The target was the Activator of Hsp90 ATPase homologue 1/2-like C-terminal domain-containing protein from Actinomycetes.

Target sequence: MLTASGTTDDGRFRLRFERDLHHPPATVWRALTEVDELRRWFVDMLDYERTVFAATPGAELRFVPRAEYAGLPVGLGVVTEAEPPRLLEYTWGDETLRWELTGDGSGGCRLVFTAVFPYRGDAAPNAAGWHVGLERLVAILDGREYDLSGLTELEADYARLFA

Starting minibinder sequence: MKSKEEERKEAYEMFERYIFIIKRYPGMNKKETIKKLIEDLKNPVDNPGIKIMKKFKDEIIPLFEKVLKKL

Folding the sequences together gives this model.
Amino acid sequence: MLTASGTTDDGRFRLRFERDLHHPPATVWRALTEVDELRRWFVDMLDYERTVFAATPGAELRFVPRAEYAGLPVGLGVVTEAEPPRLLEYTWGDETLRWELTGDGSGGCRLVFTAVFPYRGDAAPNAAGWHVGLERLVAILDGREYDLSGLTELEADYARLFA
Amino acid sequence: MKSKEEERKEAYEMFERYIFIIKRYPGMNKKETIKKLIEDLKNPVDNPGIKIMKKFKDEIIPLFEKVLKKL
Repeated sequence: MLTASGTTDDGRFRLRFERDLHHPPATVWRALTEVDELRRWFVDMLDYERTVFAATPGAELRFVPRAEYAGLPVGLGVVTEAEPPRLLEYTWGDETLRWELTGDGSGGCRLVFTAVFPYRGDAAPNAAGWHVGLERLVAILDGREYDLSGLTELEADYARLFA
Repeated sequence: MKSKEEERKEAYEMFERYIFIIKRYPGMNKKETIKKLIEDLKNPVDNPGIKIMKKFKDEIIPLFEKVLKKL
């Protein structure tokens, strides 16, 4: 769930999501870092055979669109922090994505996800997109299907929240 | 054999997919991306998504221009 949002000290906008997961940090880490896992829940428009992603500090990332979307640019990024299985931070253009995992002592973990981006005007679509992405992540970890109906209503709800 | 009506529907659906992605794709210069897409629709390009929309470019280009003006 979205637990915080607001303008950063440098004038960018930040969204923070938190989830309690029923899977240990190492299991969730593989879902965040292995391309074969990312293709099941992460950004749908990517070509996961051509996308370059490695969770090591300094690694250069390439987020390659699928062929029908090749009119859109290749996304470029860099891994700025990686401490398996607890911390991953990387850039995607002018956005920063940060994933933190803390074991709960009972075989699960708490996930904290933070997205920072330049424009408050993008907050609603970004929040809706990551909300759905996190629901998909939980669904693949739990071995269940996720119903994507209601995305338009979700974006409208976030637009009212950030108004 | 697809009807002209079916092809028009496909072109509009591809436009909507592009707009959906543009609104949510991290790190994108949205204005420059939309400007490039408008130019791609006016020129020969080997891109299946652009080719679908290009069949109805006289209707699709104004839609992209409207989005561009709102950014």

The structures and the effects of every sequence change were computed predictions, not measurements.

In round 1, where Phe15Val/Lys36Gln was made, the binder's predicted affinity was preserved. Position 15, in helix 1, had no lasting contact with the target before or after, and position 36, in helix 2, gave up only a glancing touch on target Gly71. Elsewhere, binder Tyr25 changed partners and binder Lys23 lost its salt bridge to target Glu155. The starting design remained the incumbent.

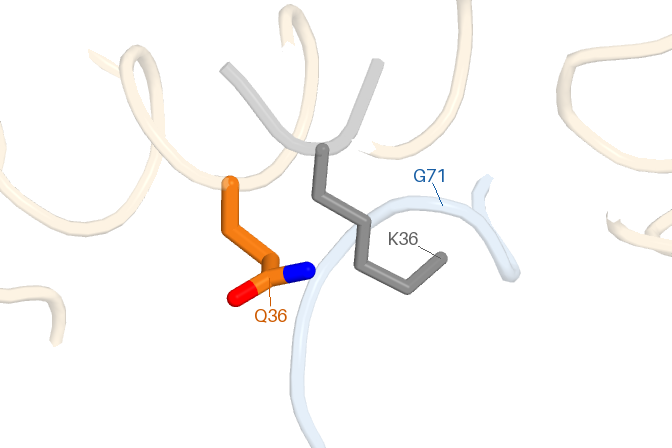
Lys36Gln is shown near target Gly71, with the old side chain in gray, the new one in orange and the target in blue. Dashes in these pictures mark polar contacts in a single prediction; the description keeps to bonds found in a majority of the models.

In round 2, what Met14Leu/Lys23Arg did to predicted binding was strengthen it. Both positions lay in helix 1. Met14 had only grazed target Glu68 and Tyr69, whereas Leu14 packed against Tyr69, an aromatic residue well suited to a hydrophobic partner. Arg23 kept the salt bridge to target Glu155. The new packing was a plausible source of the gain, though neither substitution was tested alone. Both were carried forward.

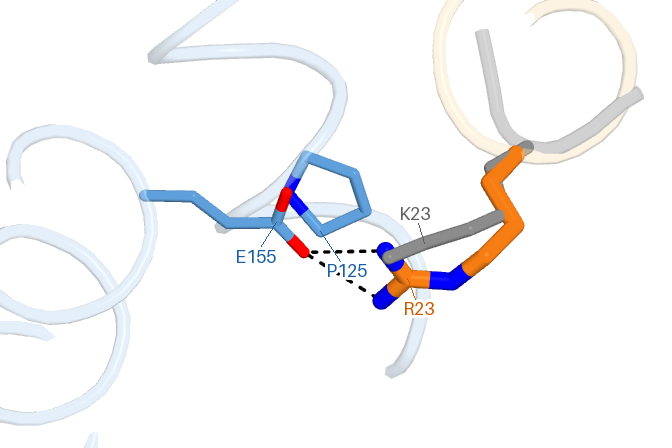
Lys23Arg is shown with target Pro125 and Glu155.

Round 3 tried Arg24Tyr in helix 1; modelled binding to the target rose. The arginine had rested on target Pro125 and Leu151 and formed a salt bridge with Glu155. Tyrosine lay against all three and hydrogen-bonded to Glu155. Its ring probably suited this partly nonpolar patch better than a flexible charged chain did, while still offering the carboxylate a polar partner. This design became the incumbent.

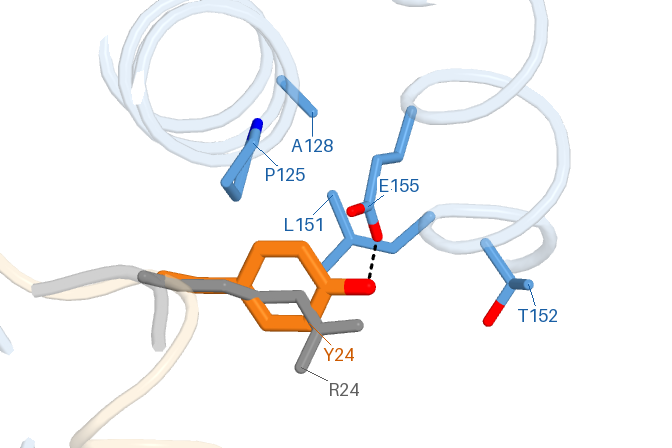
Arg24Tyr is shown with target Pro125, Ala128, Leu151, Thr152 and Glu155.

Once Arg17Val/Ile21Val was made in round 4, the binder was predicted to grip the target more loosely than the incumbent did. In helix 1, Val17 still touched target Tyr69 but could not hydrogen-bond to it, and Val21 met target Met45, Tyr69 and Leu72 with a smaller side chain. Binder Leu14 and Tyr18 also lost their holds on target Tyr69 and Glu68, respectively. Either substitution could have been responsible, and neither was kept.

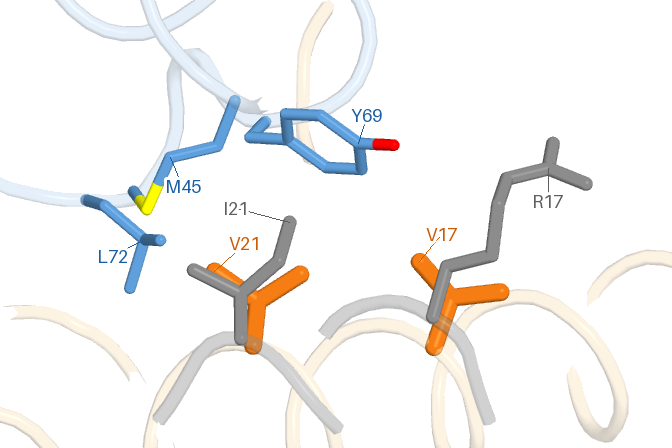
Arg17Val/Ile21Val is shown with target Met45, Tyr69 and Leu72.

Edited by Ile19Val in round 5, the binder was expected to bind the target about as strongly as before. Neither side chain at this helix 1 position made sustained contact with the target, which probably explained why trimming it mattered little. The incumbent kept Ile19.

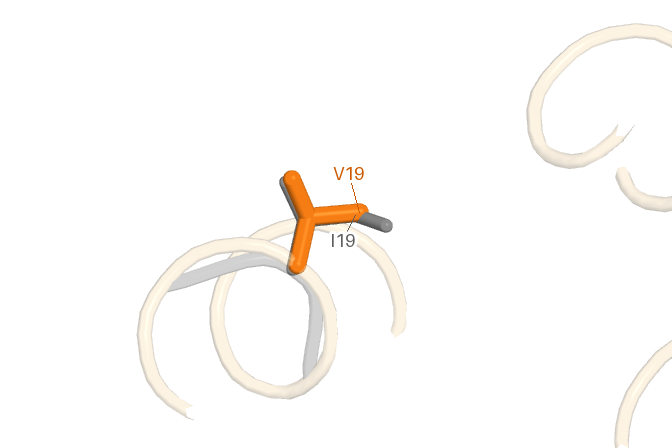
Ile19Val is shown with no target residue close enough to be drawn.

In round 6, where Leu14Val/Lys30Arg was made, predicted affinity fell sharply. The shorter Val14 no longer reached target Tyr69, and binder Tyr18 lost contacts with target Glu68 and Gly71. In helix 2, Arg30 preserved the salt bridge to target Asp122 and added a hydrogen bond to target Asn126. The contacts suggested that the trouble lay around position 14, though this round alone could not separate the substitutions. Both were dropped.

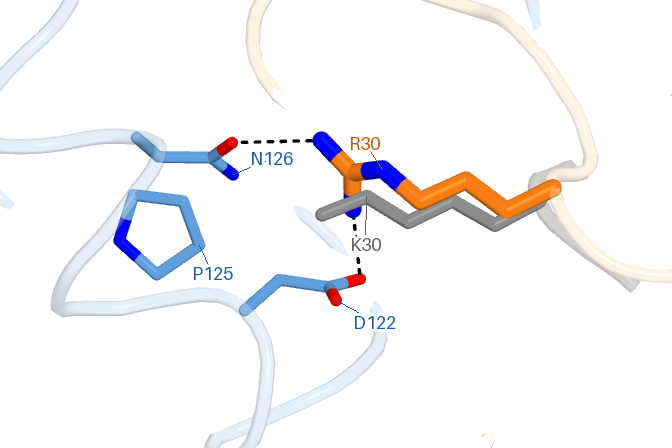
Lys30Arg is shown with target Asp122, Pro125 and Asn126.

In round 7, what Tyr18Glu/Ile22Leu did to computed binding was weaken it greatly. Tyr18, in helix 1, had lain across target Glu68, Tyr69, Gly71 and Leu72 and hydrogen-bonded to that loop's backbone. Glutamate made backbone hydrogen bonds to target Ala70 and Gly71 but supplied none of the packing. Leu22 only brushed target Leu72, where isoleucine had sat snugly. Losing nonpolar cover over the loop probably drove the pair's effect, and the incumbent stood.

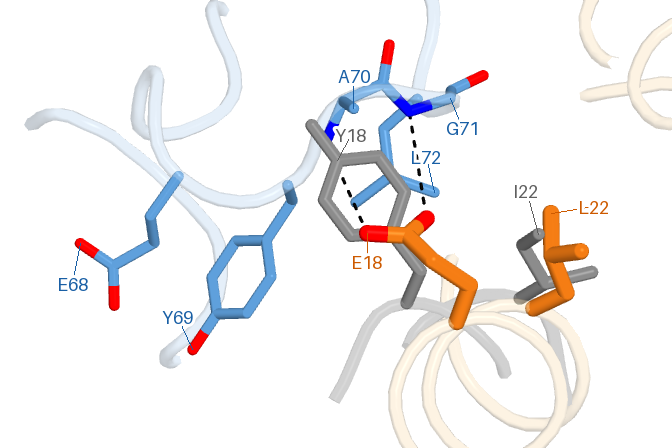
Tyr18Glu/Ile22Leu is shown with target residues Glu68 through Leu72.

Round 8 tried Asn29Asp; modelled binding held steady. The asparagine, in the loop after helix 1, had made only marginal contact with target Tyr119. Aspartate brought a negative charge near target Asp94 with no evident penalty, perhaps because water screened the repulsion at such a lightly engaged position. It was not adopted.

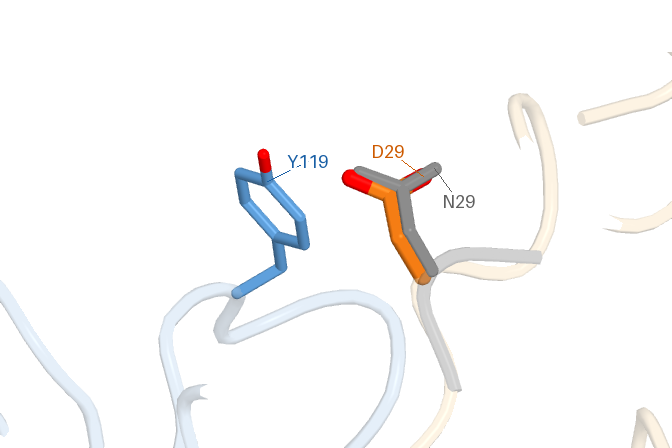
Asn29Asp is shown with target Tyr119.

Once Arg17Asp was made in round 9, the binder was predicted to grip about as tightly as the incumbent. Despite the reversed charge, aspartate both packed against target Tyr69 and hydrogen-bonded to it, as arginine had. That polar contact, which Val17 had lacked, seemed to matter more than the sign of the charge. Arg17 stayed.

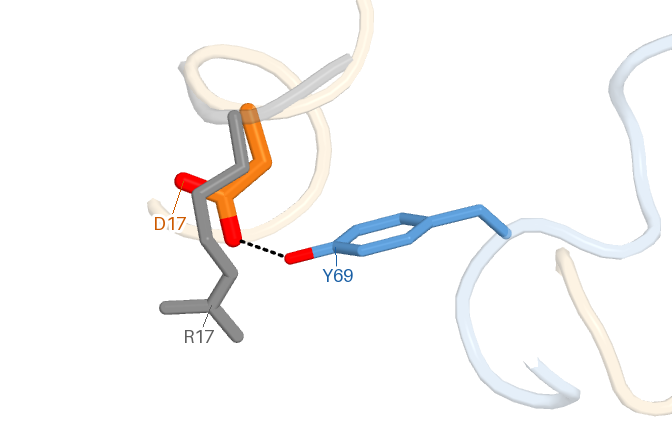
Arg17Asp is shown with target Tyr69.

Edited by Arg23Lys/Tyr24Asn in round 10, the binder was expected to bind less strongly. Lys23 lost the salt bridge to target Glu155 and merely skimmed target Pro125 and Asn126. Asn24 hydrogen-bonded to target Glu155 and the Pro125 backbone, but the ring's packing on target Pro125, Leu151 and Glu155 was gone. Hydrogen bonds apparently could not make up for the combined losses, and the pair was set aside.

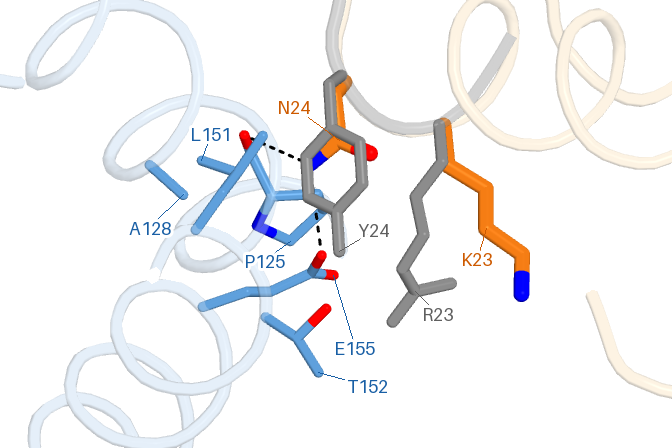
Arg23Lys/Tyr24Asn is shown with target Pro125, Ala128, Leu151, Thr152 and Glu155.

In round 11, where Ile21Leu/Gly49Val was made, computed affinity declined. Leu21 retained target Met45, Tyr69 and Leu72 as partners, and Val49, in a binder loop, leaned on target Glu68, which glycine had hardly reached. However, binder Leu14 and Tyr18 lost packing on target Tyr69 and Glu68, respectively, and the backbone of binder Gly27 lost its hydrogen bond to target Glu95. Different branching at 21 or added bulk at 49 may have disturbed the fit. Neither was retained.

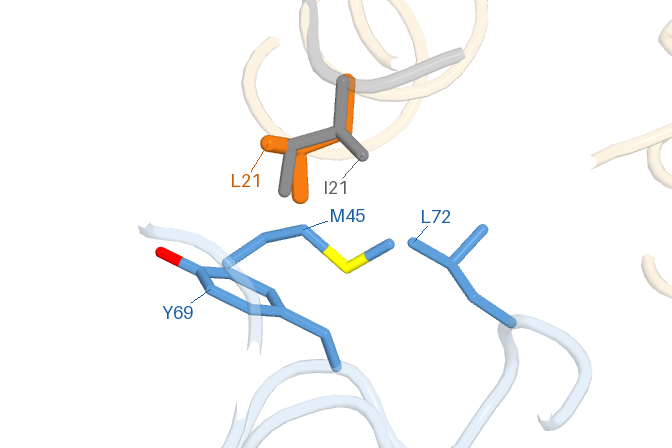
Ile21Leu is shown with target Met45, Tyr69 and Leu72.

In round 12, what Arg17Leu/Lys30Met did to predicted binding was weaken it severely. Leu17 stayed against target Tyr69 without the hydrogen bond, while the uncharged Met30 lost both the salt bridge and the packing with target Asp122. The binder shifted on the target, and its Leu14 and Tyr18 shed contacts too. Removing polar anchors from both helices at once probably unseated it, though the share of each was unknown. The incumbent was unchanged.

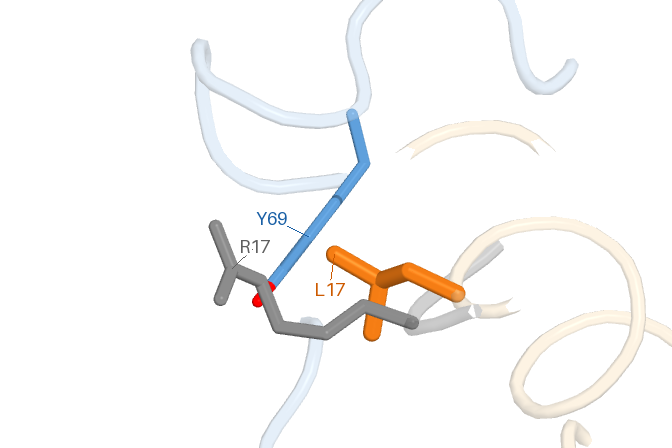
Arg17Leu is shown with target Tyr69.

Round 13 tried Met28Phe/Ile50Leu; modelled binding rose. Both loop positions kept their partners, with Phe28 against target Leu72 and Pro73 and Leu50 against target Gly71. Binder Asn47 gained a hydrogen bond to the backbone of target Ala70, while some packing on target Ala67 and Glu68 disappeared. A closer hydrophobic fit was possible, but the contacts did not clearly explain the gain or assign it to either substitution. Both entered the incumbent.

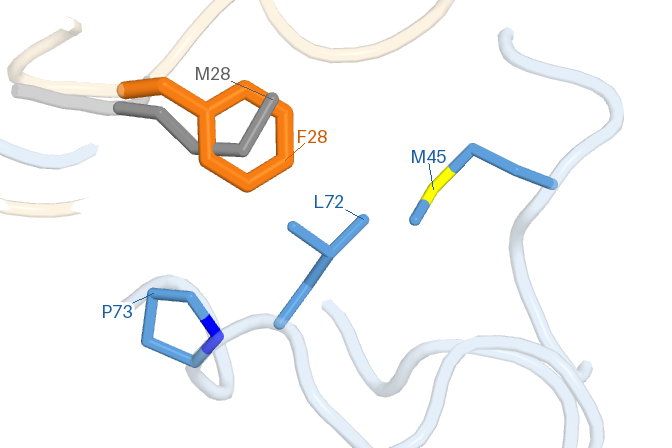
Met28Phe is shown with target Met45, Leu72 and Pro73.

Once Leu14Glu was made in round 14, the binder was predicted to hold the target more loosely than the incumbent did. Glutamate gave up the packing on target Tyr69 and made only faint contact with target Glu68, itself negatively charged. This single substitution supported the inference that position 14 needed a nonpolar side chain shaped to meet the tyrosine. Leu14 stayed.

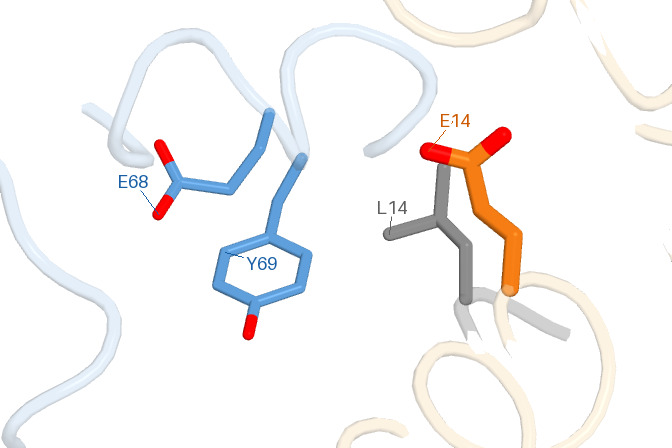
Leu14Glu is shown with target Glu68 and Tyr69.

Edited by Lys30Arg alone in round 15, the binder was expected to bind about as strongly as the incumbent. Arginine maintained the salt bridge to target Asp122, and its extra packing on target Pro125 and hydrogen bond to target Asn126 brought no clear benefit. Either positive residue seemed sufficient, which pointed to Leu14Val as the likelier cause of the loss in round 6, although the incumbent had since changed. Lys30 was retained.

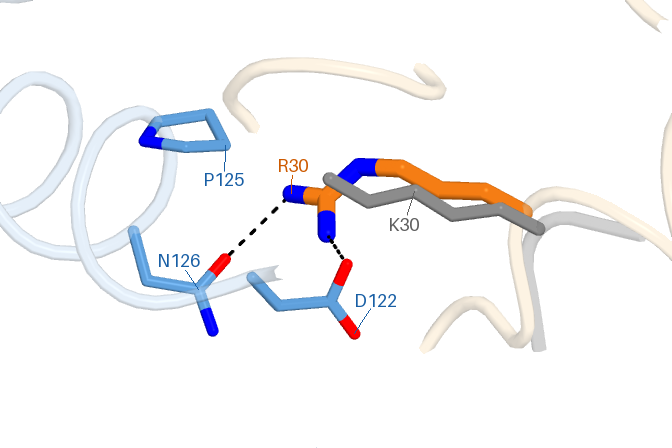
Lys30Arg is shown beside target Asp122, Pro125 and Asn126.

In round 16, where Tyr18Phe was made, predicted affinity dropped. The ring still covered target Tyr69, Gly71 and Leu72, but without the hydroxyl the hydrogen bonds to the backbone of target Glu68 and Gly71 vanished. Binder Asn47 also lost its bond to target Ala70. The hydroxyl therefore appeared to secure this loop in a way that packing alone could not, and Tyr18 stayed.

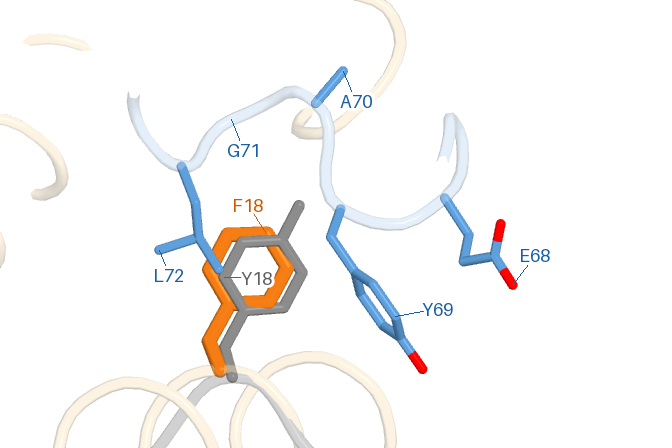
Tyr18Phe is shown with target residues Glu68 through Leu72.

The best design overall was the incumbent from round 13, which carried Met14Leu/Lys23Arg/Arg24Tyr/Met28Phe/Ile50Leu. It was predicted to bind far better than the starting design, and its interface was modelled with confidence.

Final sequence: MKSKEEERKEAYELFERYIFIIRYYPGFNKKETIKKLIEDLKNPVDNPGLKIMKKFKDEIIPLFEKVLKKL

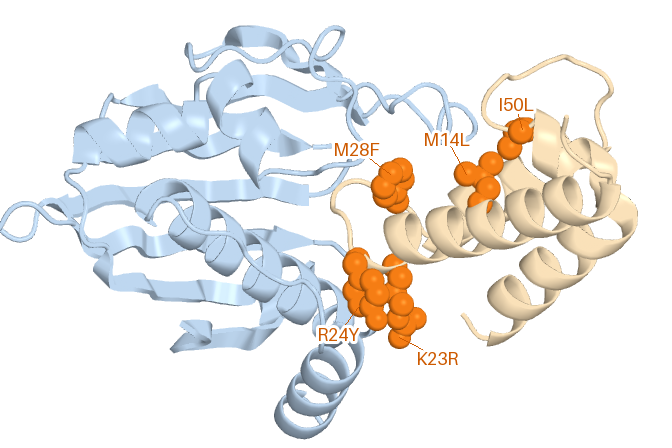
The final complex is shown with the target in pale blue, the binder in pale orange and the side chains that differ from the start as orange spheres.

The predictions favored a binder that covered the target loop from Glu68 to Pro73 with well-fitted hydrophobic side chains. On the binder, that meant leucine at 14, isoleucines at 21 and 22, and the Phe28 and Leu50 pair, together with a tyrosine at 18 that both packed on the loop and bonded to its backbone. Binder position 17 accepted either charge when the hydrogen bond to target Tyr69 survived. Against the target's helices, the predictions favored tyrosine at binder position 24 over target Pro125 and Leu151, arginine at 23 beside target Glu155, and lysine or arginine at 30 beside target Asp122. Binder Tyr25, Pro26 and Gly27 also lined the interface but were never varied.

The clearest things to avoid were glutamate at binder position 14 and loss of the hydroxyl at 18, each of which lowered predicted binding on its own. On the less direct evidence of paired substitutions, the predictions also disfavored shrinking binder positions 14, 21 or 24, removing the ring at 18, changing the branching at 21 or 22, adding bulk at 49, and placing nonpolar residues at 17 and 30.